# Reading substitutions in a minibinder against CbiX

The surface this binder covers on its target, the cobalamin biosynthesis protein CbiX from Campylobacterales, is made of helices and neighbouring loops, with a mixture of nonpolar, polar and charged side chains. The target sequence may be a single domain of the protein.

Target sequence: MKAIIFIAHGSKKDKSNNEFKALVENISKNVKTYELKKAAFLELASPSIEETALEFIKKGAKDISFYPFFLNSGKHVLIDLPEIIDGLKKEYKDINFTLLEHFGKSKRIEEIILSDIE

Starting binder, 93 residues: NSEEEEEEEELRNEALSWINLMSFAIDKGLTKRLLTRQIFKVVAGRLVDDLEEVPFSDEDEKARLKARLESLYDRLQAIDEAAEASGGSSDDQ

Folding the sequences together gives this model.
Amino acid sequence: MKAIIFIAHGSKKDKSNNEFKALVENISKNVKTYELKKAAFLELASPSIEETALEFIKKGAKDISFYPFFLNSGKHVLIDLPEIIDGLKKEYKDINFTLLEHFGKSKRIEEIILSDIE
Amino acid sequence: NSEEEEEEEELRNEALSWINLMSFAIDKGLTKRLLTRQIFKVVAGRLVDDLEEVPFSDEDEKARLKARLESLYDRLQAIDEAAEASGGSSDDQ
């Protein structure tokens, strides 16, 4: 069973958090590769990354991918997120955890713009 | 305080790059798909939040960047509302 967790930094403003959740819900309607899909936050909002990973493990996930919805690759993002994932790997050695390339580096941004042209 | 200066410069450059991309896309009508507009709204909101957390040496510059992002958000929202008023899914238009 494959799962994906879409990660935002989190915000004190509920509007930003809710818009991210709505985006993930719409993406999830059209994604077939992963059986479990959810938004999670690094800090300042619920659910946390760890809470969501545990939920998916309890539901039978054996492969969990993390998709960071970050625009930059600042040291907080490059340190905090890998540290959380390494902690999960140590606790759940029978689960495959994969950190995907973050949103800001995705060729899919270009594809979205190009698909509006075509 | 060179770490703070590097953080300011990185955020300024990223905000300007995204403002330019989103402005270009909106101006050229390259935002007809709902997913594109949702992504851009998430980007704009994230950048505003980041700008609020990072001190700038020029606070007027920071305020101008935030205002540009908020204006882009409002333009995207207006496109969403126009698409809803035309009575159909915007994904295939």
């Amino acid at each position: 069973m494959k799962a994906i967790i879409f990660i935002a930094h989190g915000s004190k403003k509920d509007k930003s958090n809710n818009e991210f959740k709505a985006l993930v819900e719409n993406i999830s309607k059209n994604v077939k590769t992963y059986e479990l899909k959810k938004a999670a936050f690094l800090e300042l909002a619920s659910p946390s990354i760890e809470e969501t990973a545990l939920e998916f493990i309890k539901k039978g996930a054996k492969d969990i991918s993390f998709y960071p919805f970050f625009l930059n690759s600042g040291k907080h993002v490059l340190i905090d997120l890998p540290e959380i994932i390494d902690g999960l790997k140590k606790e759940y050695k029978d689960i495959n955890f994969t950190l995907l390339e973050h949103f800001g580096k995705s060729k899919r941004i270009e594809e979205i713009i190009l698909s509006d042209i075509e | 305080n060179s770490e703070e200066e590097e953080e300011e410069e990185e955020l300024r450059n990223e905000a300007l790059s995204w403002i330019n991309l989103m402005s270009f896309a909106i101006d050229k009508g390259l935002t007809k798909r709902l997913l594109t507009r949702q992504i851009f709204k998430v980007v704009a909101g994230r950048l505003v939040d980041d700008l609020e957390e990072v001190p700038f040496s020029d606070e007027d510059e920071k305020a101008r960047l935030k205002a540009r992002l908020e204006s882009l958000y409002d333009r995207l929202q207006a496109i969403d509302e126009a698409a809803e008023a035309s009575g159909g899914s915007s994904d295939d238009q």

All structures and binding outcomes here are computed estimates, and none has been measured. Each variant makes one substitution in the best binder so far, called the template. The first template is the starting binder, which the prediction cannot place reliably on the target.

## 1. I39P

Q: After I39P, in the binder's second helix, how well does it bind?

A: Probably less well than before. Neither version has a dependable placement, so contacts cannot explain the loss. Proline lacks a backbone amide hydrogen and may disturb the helix. The template keeps I39.

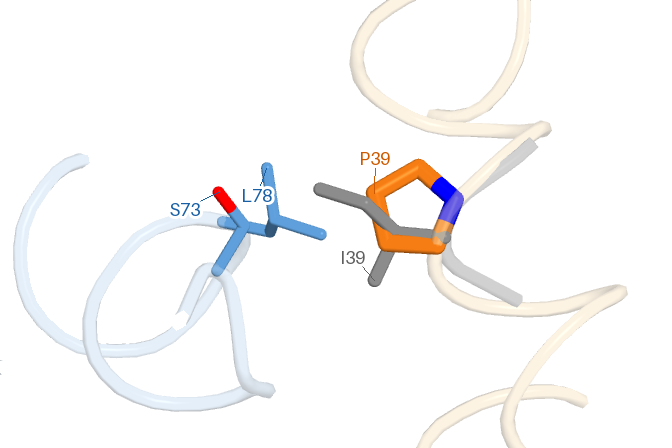
I39P near target S73 and L78, with the old binder laid onto the new pose, the old side chain gray, the new one orange and target residues blue. Here and below, any dashes link polar atoms that lie close in one sampled model; the description keeps to bonds found in a majority of the models.

## 2. L21M

Q: Imagine the template with L21M in its first helix. How would affinity compare?

A: Predicted affinity is roughly unchanged. Methionine is more flexible than leucine but similarly nonpolar, which may make the exchange easy to tolerate. The binder's position remains uncertain, and L21 stays.

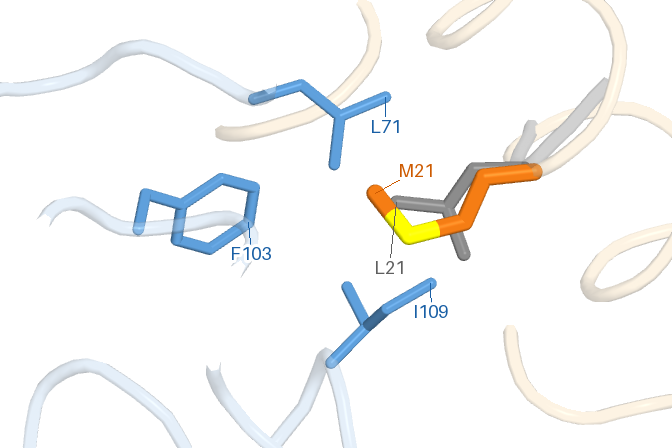
L21M near target L71, F103 and I109, with the old binder laid onto the new pose.

## 3. L30N

Q: Is L30N, in a binder loop, affinity-enhancing, affinity-reducing or neutral?

A: It is predicted to be affinity-reducing. Polar asparagine may give up a nonpolar contact that leucine could make, although neither model is firm enough to show this. L30 is retained.

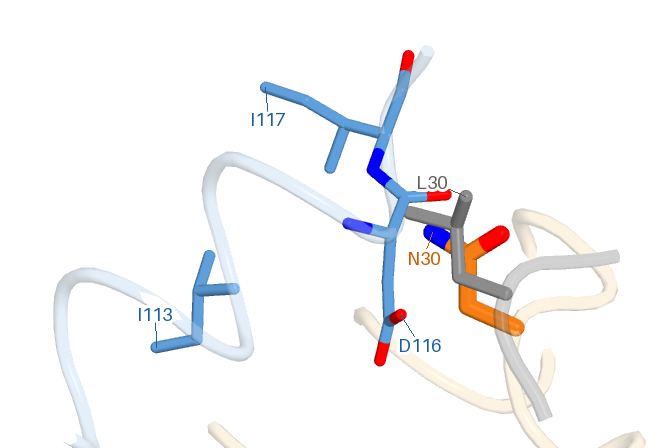
L30N with target I113, D116 and I117.

## 4. R33S

Q: What's the verdict on R33S, in the same loop?

A: Unfavourable, with weaker predicted binding. Serine has neither arginine's reach nor its positive charge, and either could matter. With the complex still uncertain, no particular contact can be blamed. R33 stays.

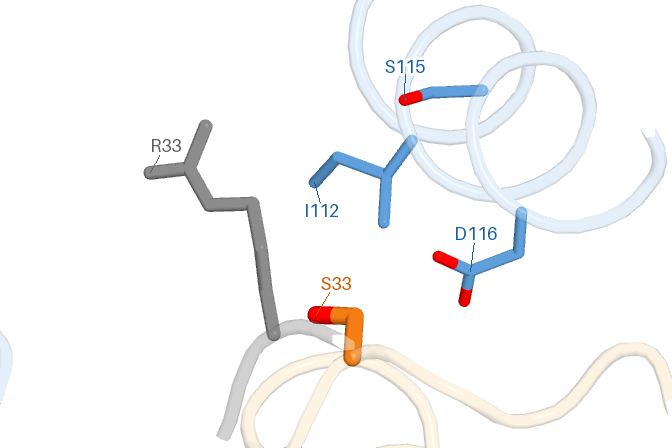
R33S beside target I112, S115 and D116.

## 5. I39Y

Q: With I39Y in the second helix, how well does the binder bind?

A: Probably less well than the template. There is again no trustworthy arrangement to inspect. Tyrosine's rigid ring and polar hydroxyl may be harder to accommodate than a compact aliphatic side chain. The substitution is dropped.

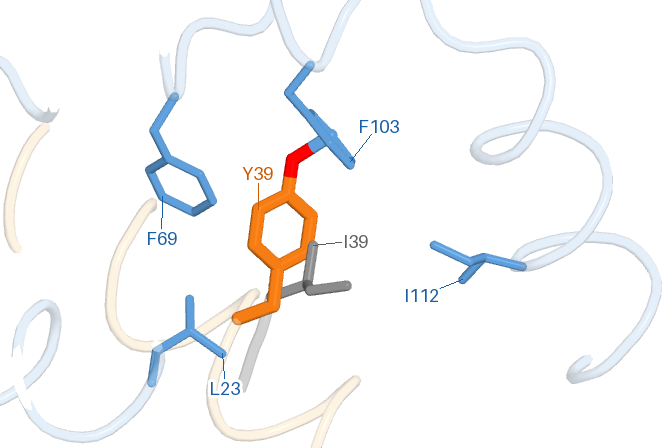
I39Y with target L23, F69, F103 and I112.

## 6. T36F

Q: Suppose only T36F, also in the second helix, separates a variant from the template. How would affinity compare?

A: Lower affinity is expected. Phenylalanine adds bulk and removes a hydroxyl able to form hydrogen bonds, but the uncertain models cannot tell these effects apart. The starting binder remains the template.

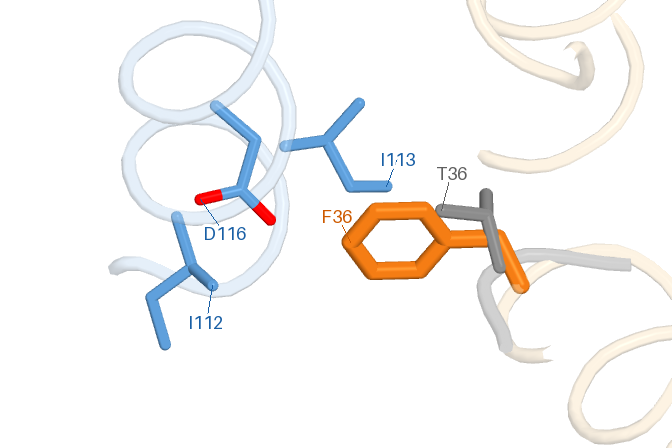
T36F near target I112, I113 and D116.

## 7. I39L

Q: How would you classify I39L: affinity-enhancing, affinity-reducing or neutral?

A: Affinity-enhancing, by prediction. The binder now takes up a well-defined position, with L39 resting against target F69 and F103. Leucine is the same size as isoleucine but branches farther from the backbone and favours helices more. Given the results with proline and tyrosine, this site seems to suit a helix-friendly, medium-sized nonpolar residue. I39L enters the template.

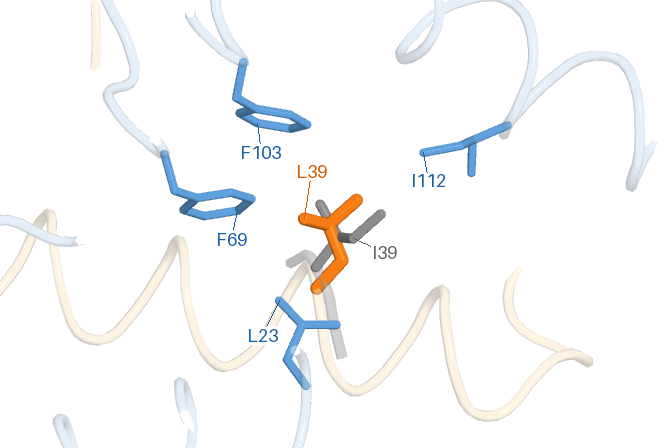
I39L among target L23, F69, F103 and I112.

## 8. F24S

Q: What's the verdict on F24S, in the first helix?

A: Predicted binding weakens. Neither F24 nor S24 touches the target consistently, so the effect appears indirect. Binder E14 loses its hydrogen bond to target N72, and binder L21 loses contact with target I113, although binder L39 gains contact with target L23. The ring may support the binder's own fold and so help position its helices. F24 stays.

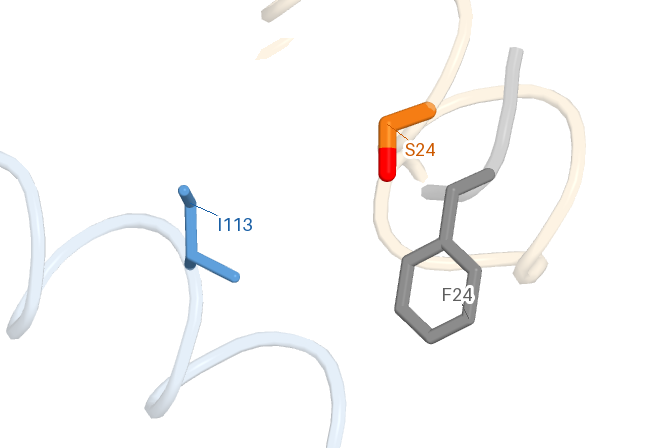
F24S with target I113.

## 9. E52Q

Q: After E52Q, in the second helix, how well does the binder bind?

A: Probably far less well. Binder E52 forms a salt bridge with target K13, whereas the Q52 variant can no longer be placed with confidence. Glutamine has nearly the same shape but no charge, which suggests that the charge pairing helps anchor the binder. E52 is kept.

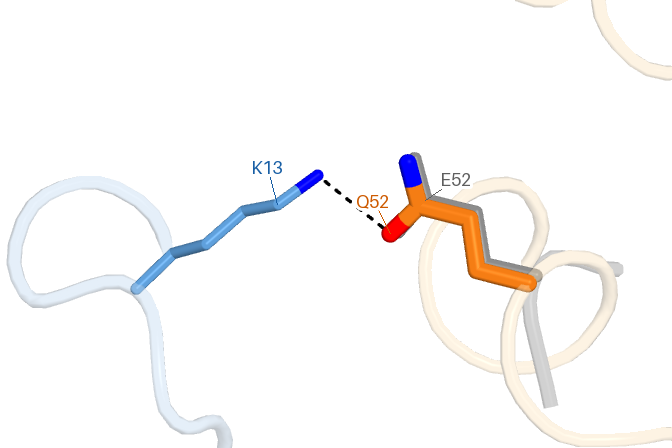
E52Q beside target K13.

## 10. G45L

Q: Picture the template with G45L in its second helix. How would affinity compare?

A: Much higher affinity is predicted. Glycine makes no consistent contact, while leucine lies against target K15, S16 and E19. These are polar residues, but lysine and glutamate have hydrocarbon stems that a nonpolar side chain can cover. Replacing glycine may also steady the helix. The template now carries I39L/G45L.

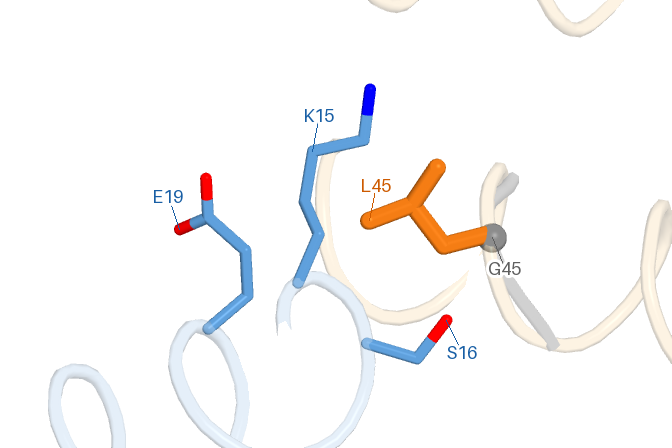
G45L with target K15, S16 and E19.

## 11. Q38S

Q: Does Q38S, in the second helix, enhance affinity, reduce it or leave it alone?

A: It is predicted to be neutral. Binder Q38 lies against target L23 and N26 and hydrogen-bonds to N26. Serine keeps the L23 contact and a hydrogen bond, but no longer nestles against N26. Elsewhere, binder L34 meets target N26 and binder F40 meets target I113, perhaps compensating. The template keeps Q38.

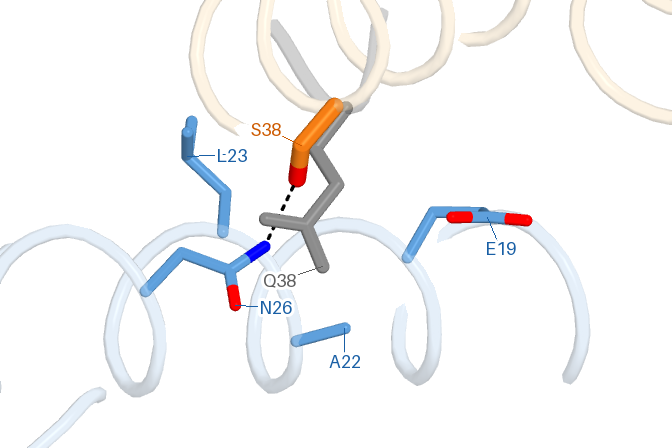
Q38S near target E19, A22, L23 and N26.

## 12. Q38W

Q: What's the verdict on Q38W?

A: Strongly unfavourable, with much weaker predicted binding. Glutamine's contacts with target L23 and N26 give way to a complex with no reliable arrangement. Since serine is tolerated, the likely problem is a ring too bulky for the site, perhaps along with loss of the hydrogen bond. Q38 stays.

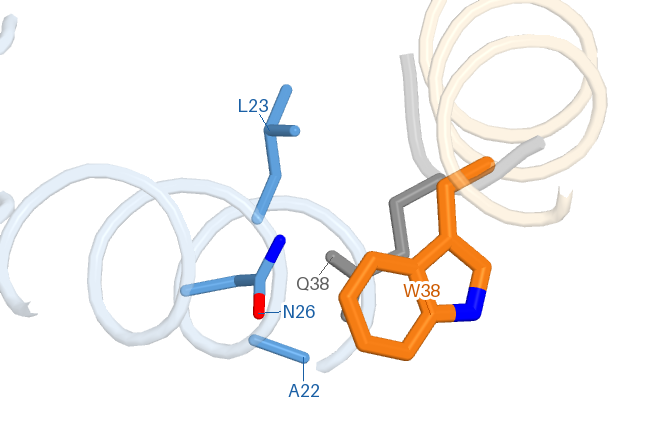
Q38W with target A22, L23 and N26.

## 13. L35T

Q: Following L35T, in the second helix, how well does the binder bind?

A: Probably about as well as before. Binder L35 only grazes target L23, N26 and I27, and threonine brushes just L23 and N26. Such light contact plausibly contributes little, leaving little to lose. The template is unchanged.

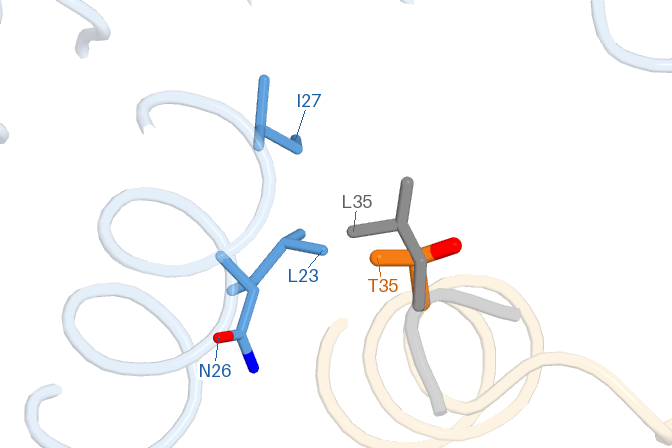
L35T beside target L23, N26 and I27.

## 14. V43I

Q: If a variant differs from the template only by V43I, in the second helix, how would affinity compare?

A: Comparable affinity is expected. Binder V43 sits against target L71, and the longer isoleucine also reaches target F103. The extra carbon seems to fit, but an added contact need not bring a predicted gain. V43 is retained.

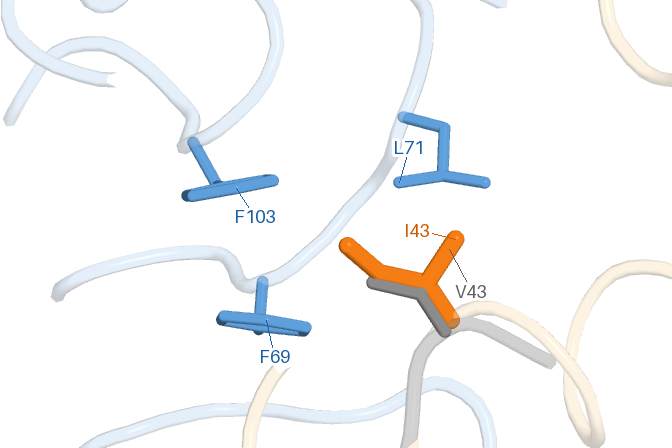
V43I with target F69, L71 and F103.

## 15. E14L

Q: Would you call E14L, in the first helix, affinity-enhancing, affinity-reducing or neutral?

A: The prediction is affinity-enhancing. Binder E14 touches target L71 and hydrogen-bonds to N72. Leucine gives up that bond and rests against both residues, while binder R33 gains a hydrogen bond to target S115. Covering L71 with a nonpolar side chain may avoid the cost of drawing a charge out of water. The template becomes E14L/I39L/G45L.

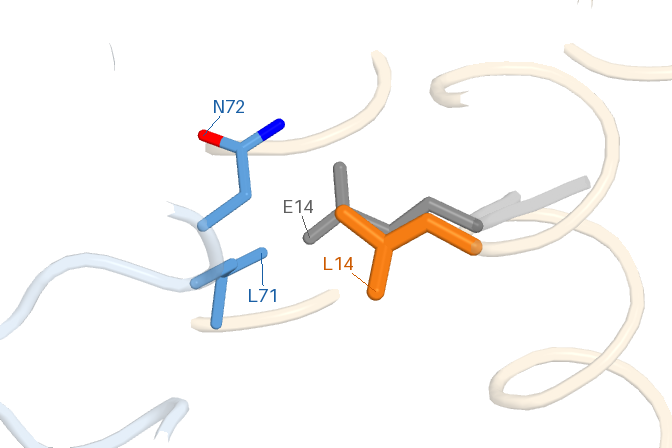
E14L beside target L71 and N72.

## 16. L35I

Q: What's the verdict on L35I?

A: Neutral, with predicted binding essentially unchanged. Leucine's glancing contacts with target L23, N26 and I27 become firmer contact with I27 alone. Together with the threonine result, this suggests a tolerant position at the edge of the interface. L35 stays.

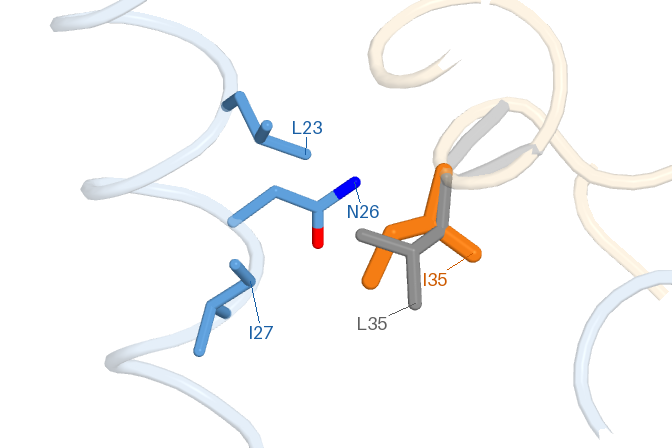
L35I with target L23, N26 and I27.

## The best design overall

The best design is E14L/I39L/G45L. It has a confidently modelled interface and is predicted to bind far better than the starting binder.

Final sequence: NSEEEEEEEELRNLALSWINLMSFAIDKGLTKRLLTRQLFKVVALRLVDDLEEVPFSDEDEKARLKARLESLYDRLQAIDEAAEASGGSSDDQ

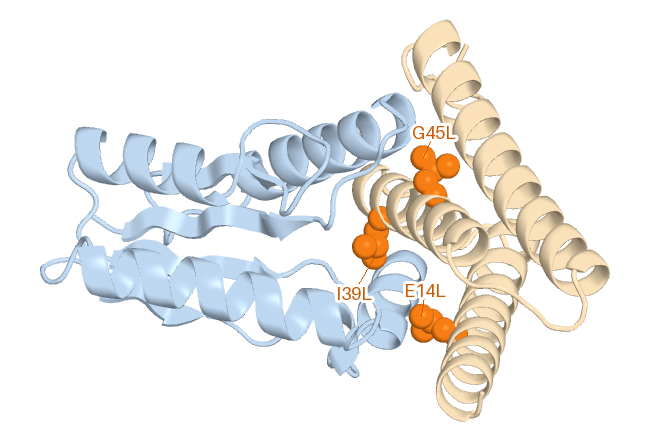
The whole final complex, with the target pale blue, the binder pale orange and the side chains that differ from the start as orange spheres.

## What this target wants from a binder

The predictions favour nonpolar coverage of the target's hydrophobic surface. Binder L39 meets target F69 and F103, V42 spans target E19, F20, L23 and F69, and L14, V43 and L47 gather around target L71. Binder W18 covers target F103 and I109, while L21, L30 and F40 meet target I113. Leucine is also favoured over glycine at binder position 45, against target K15, S16 and E19.

Around this core, the models favour complementary charges and hydrogen bonds. Binder D49 and E52 pair with target K13, K41 with target E19, and R33 with target D116. Binder T36 hydrogen-bonds to target D116, Y73 to target E19, and R46 to the backbone of target G10. Of these positions, only 33, 36 and 52 are varied here, with the clearest evidence for a negative charge at 52. Binder position 38, facing target N26, accepts a small or slender polar residue, and positions 35 and 43 tolerate the modest changes tried.

The predictions argue most strongly against neutralising binder E52 or placing tryptophan at 38. They also disfavour proline or tyrosine at 39, phenylalanine at 36, asparagine at 30, and serine at 33 or 24, even though position 24 makes no lasting contact with the target.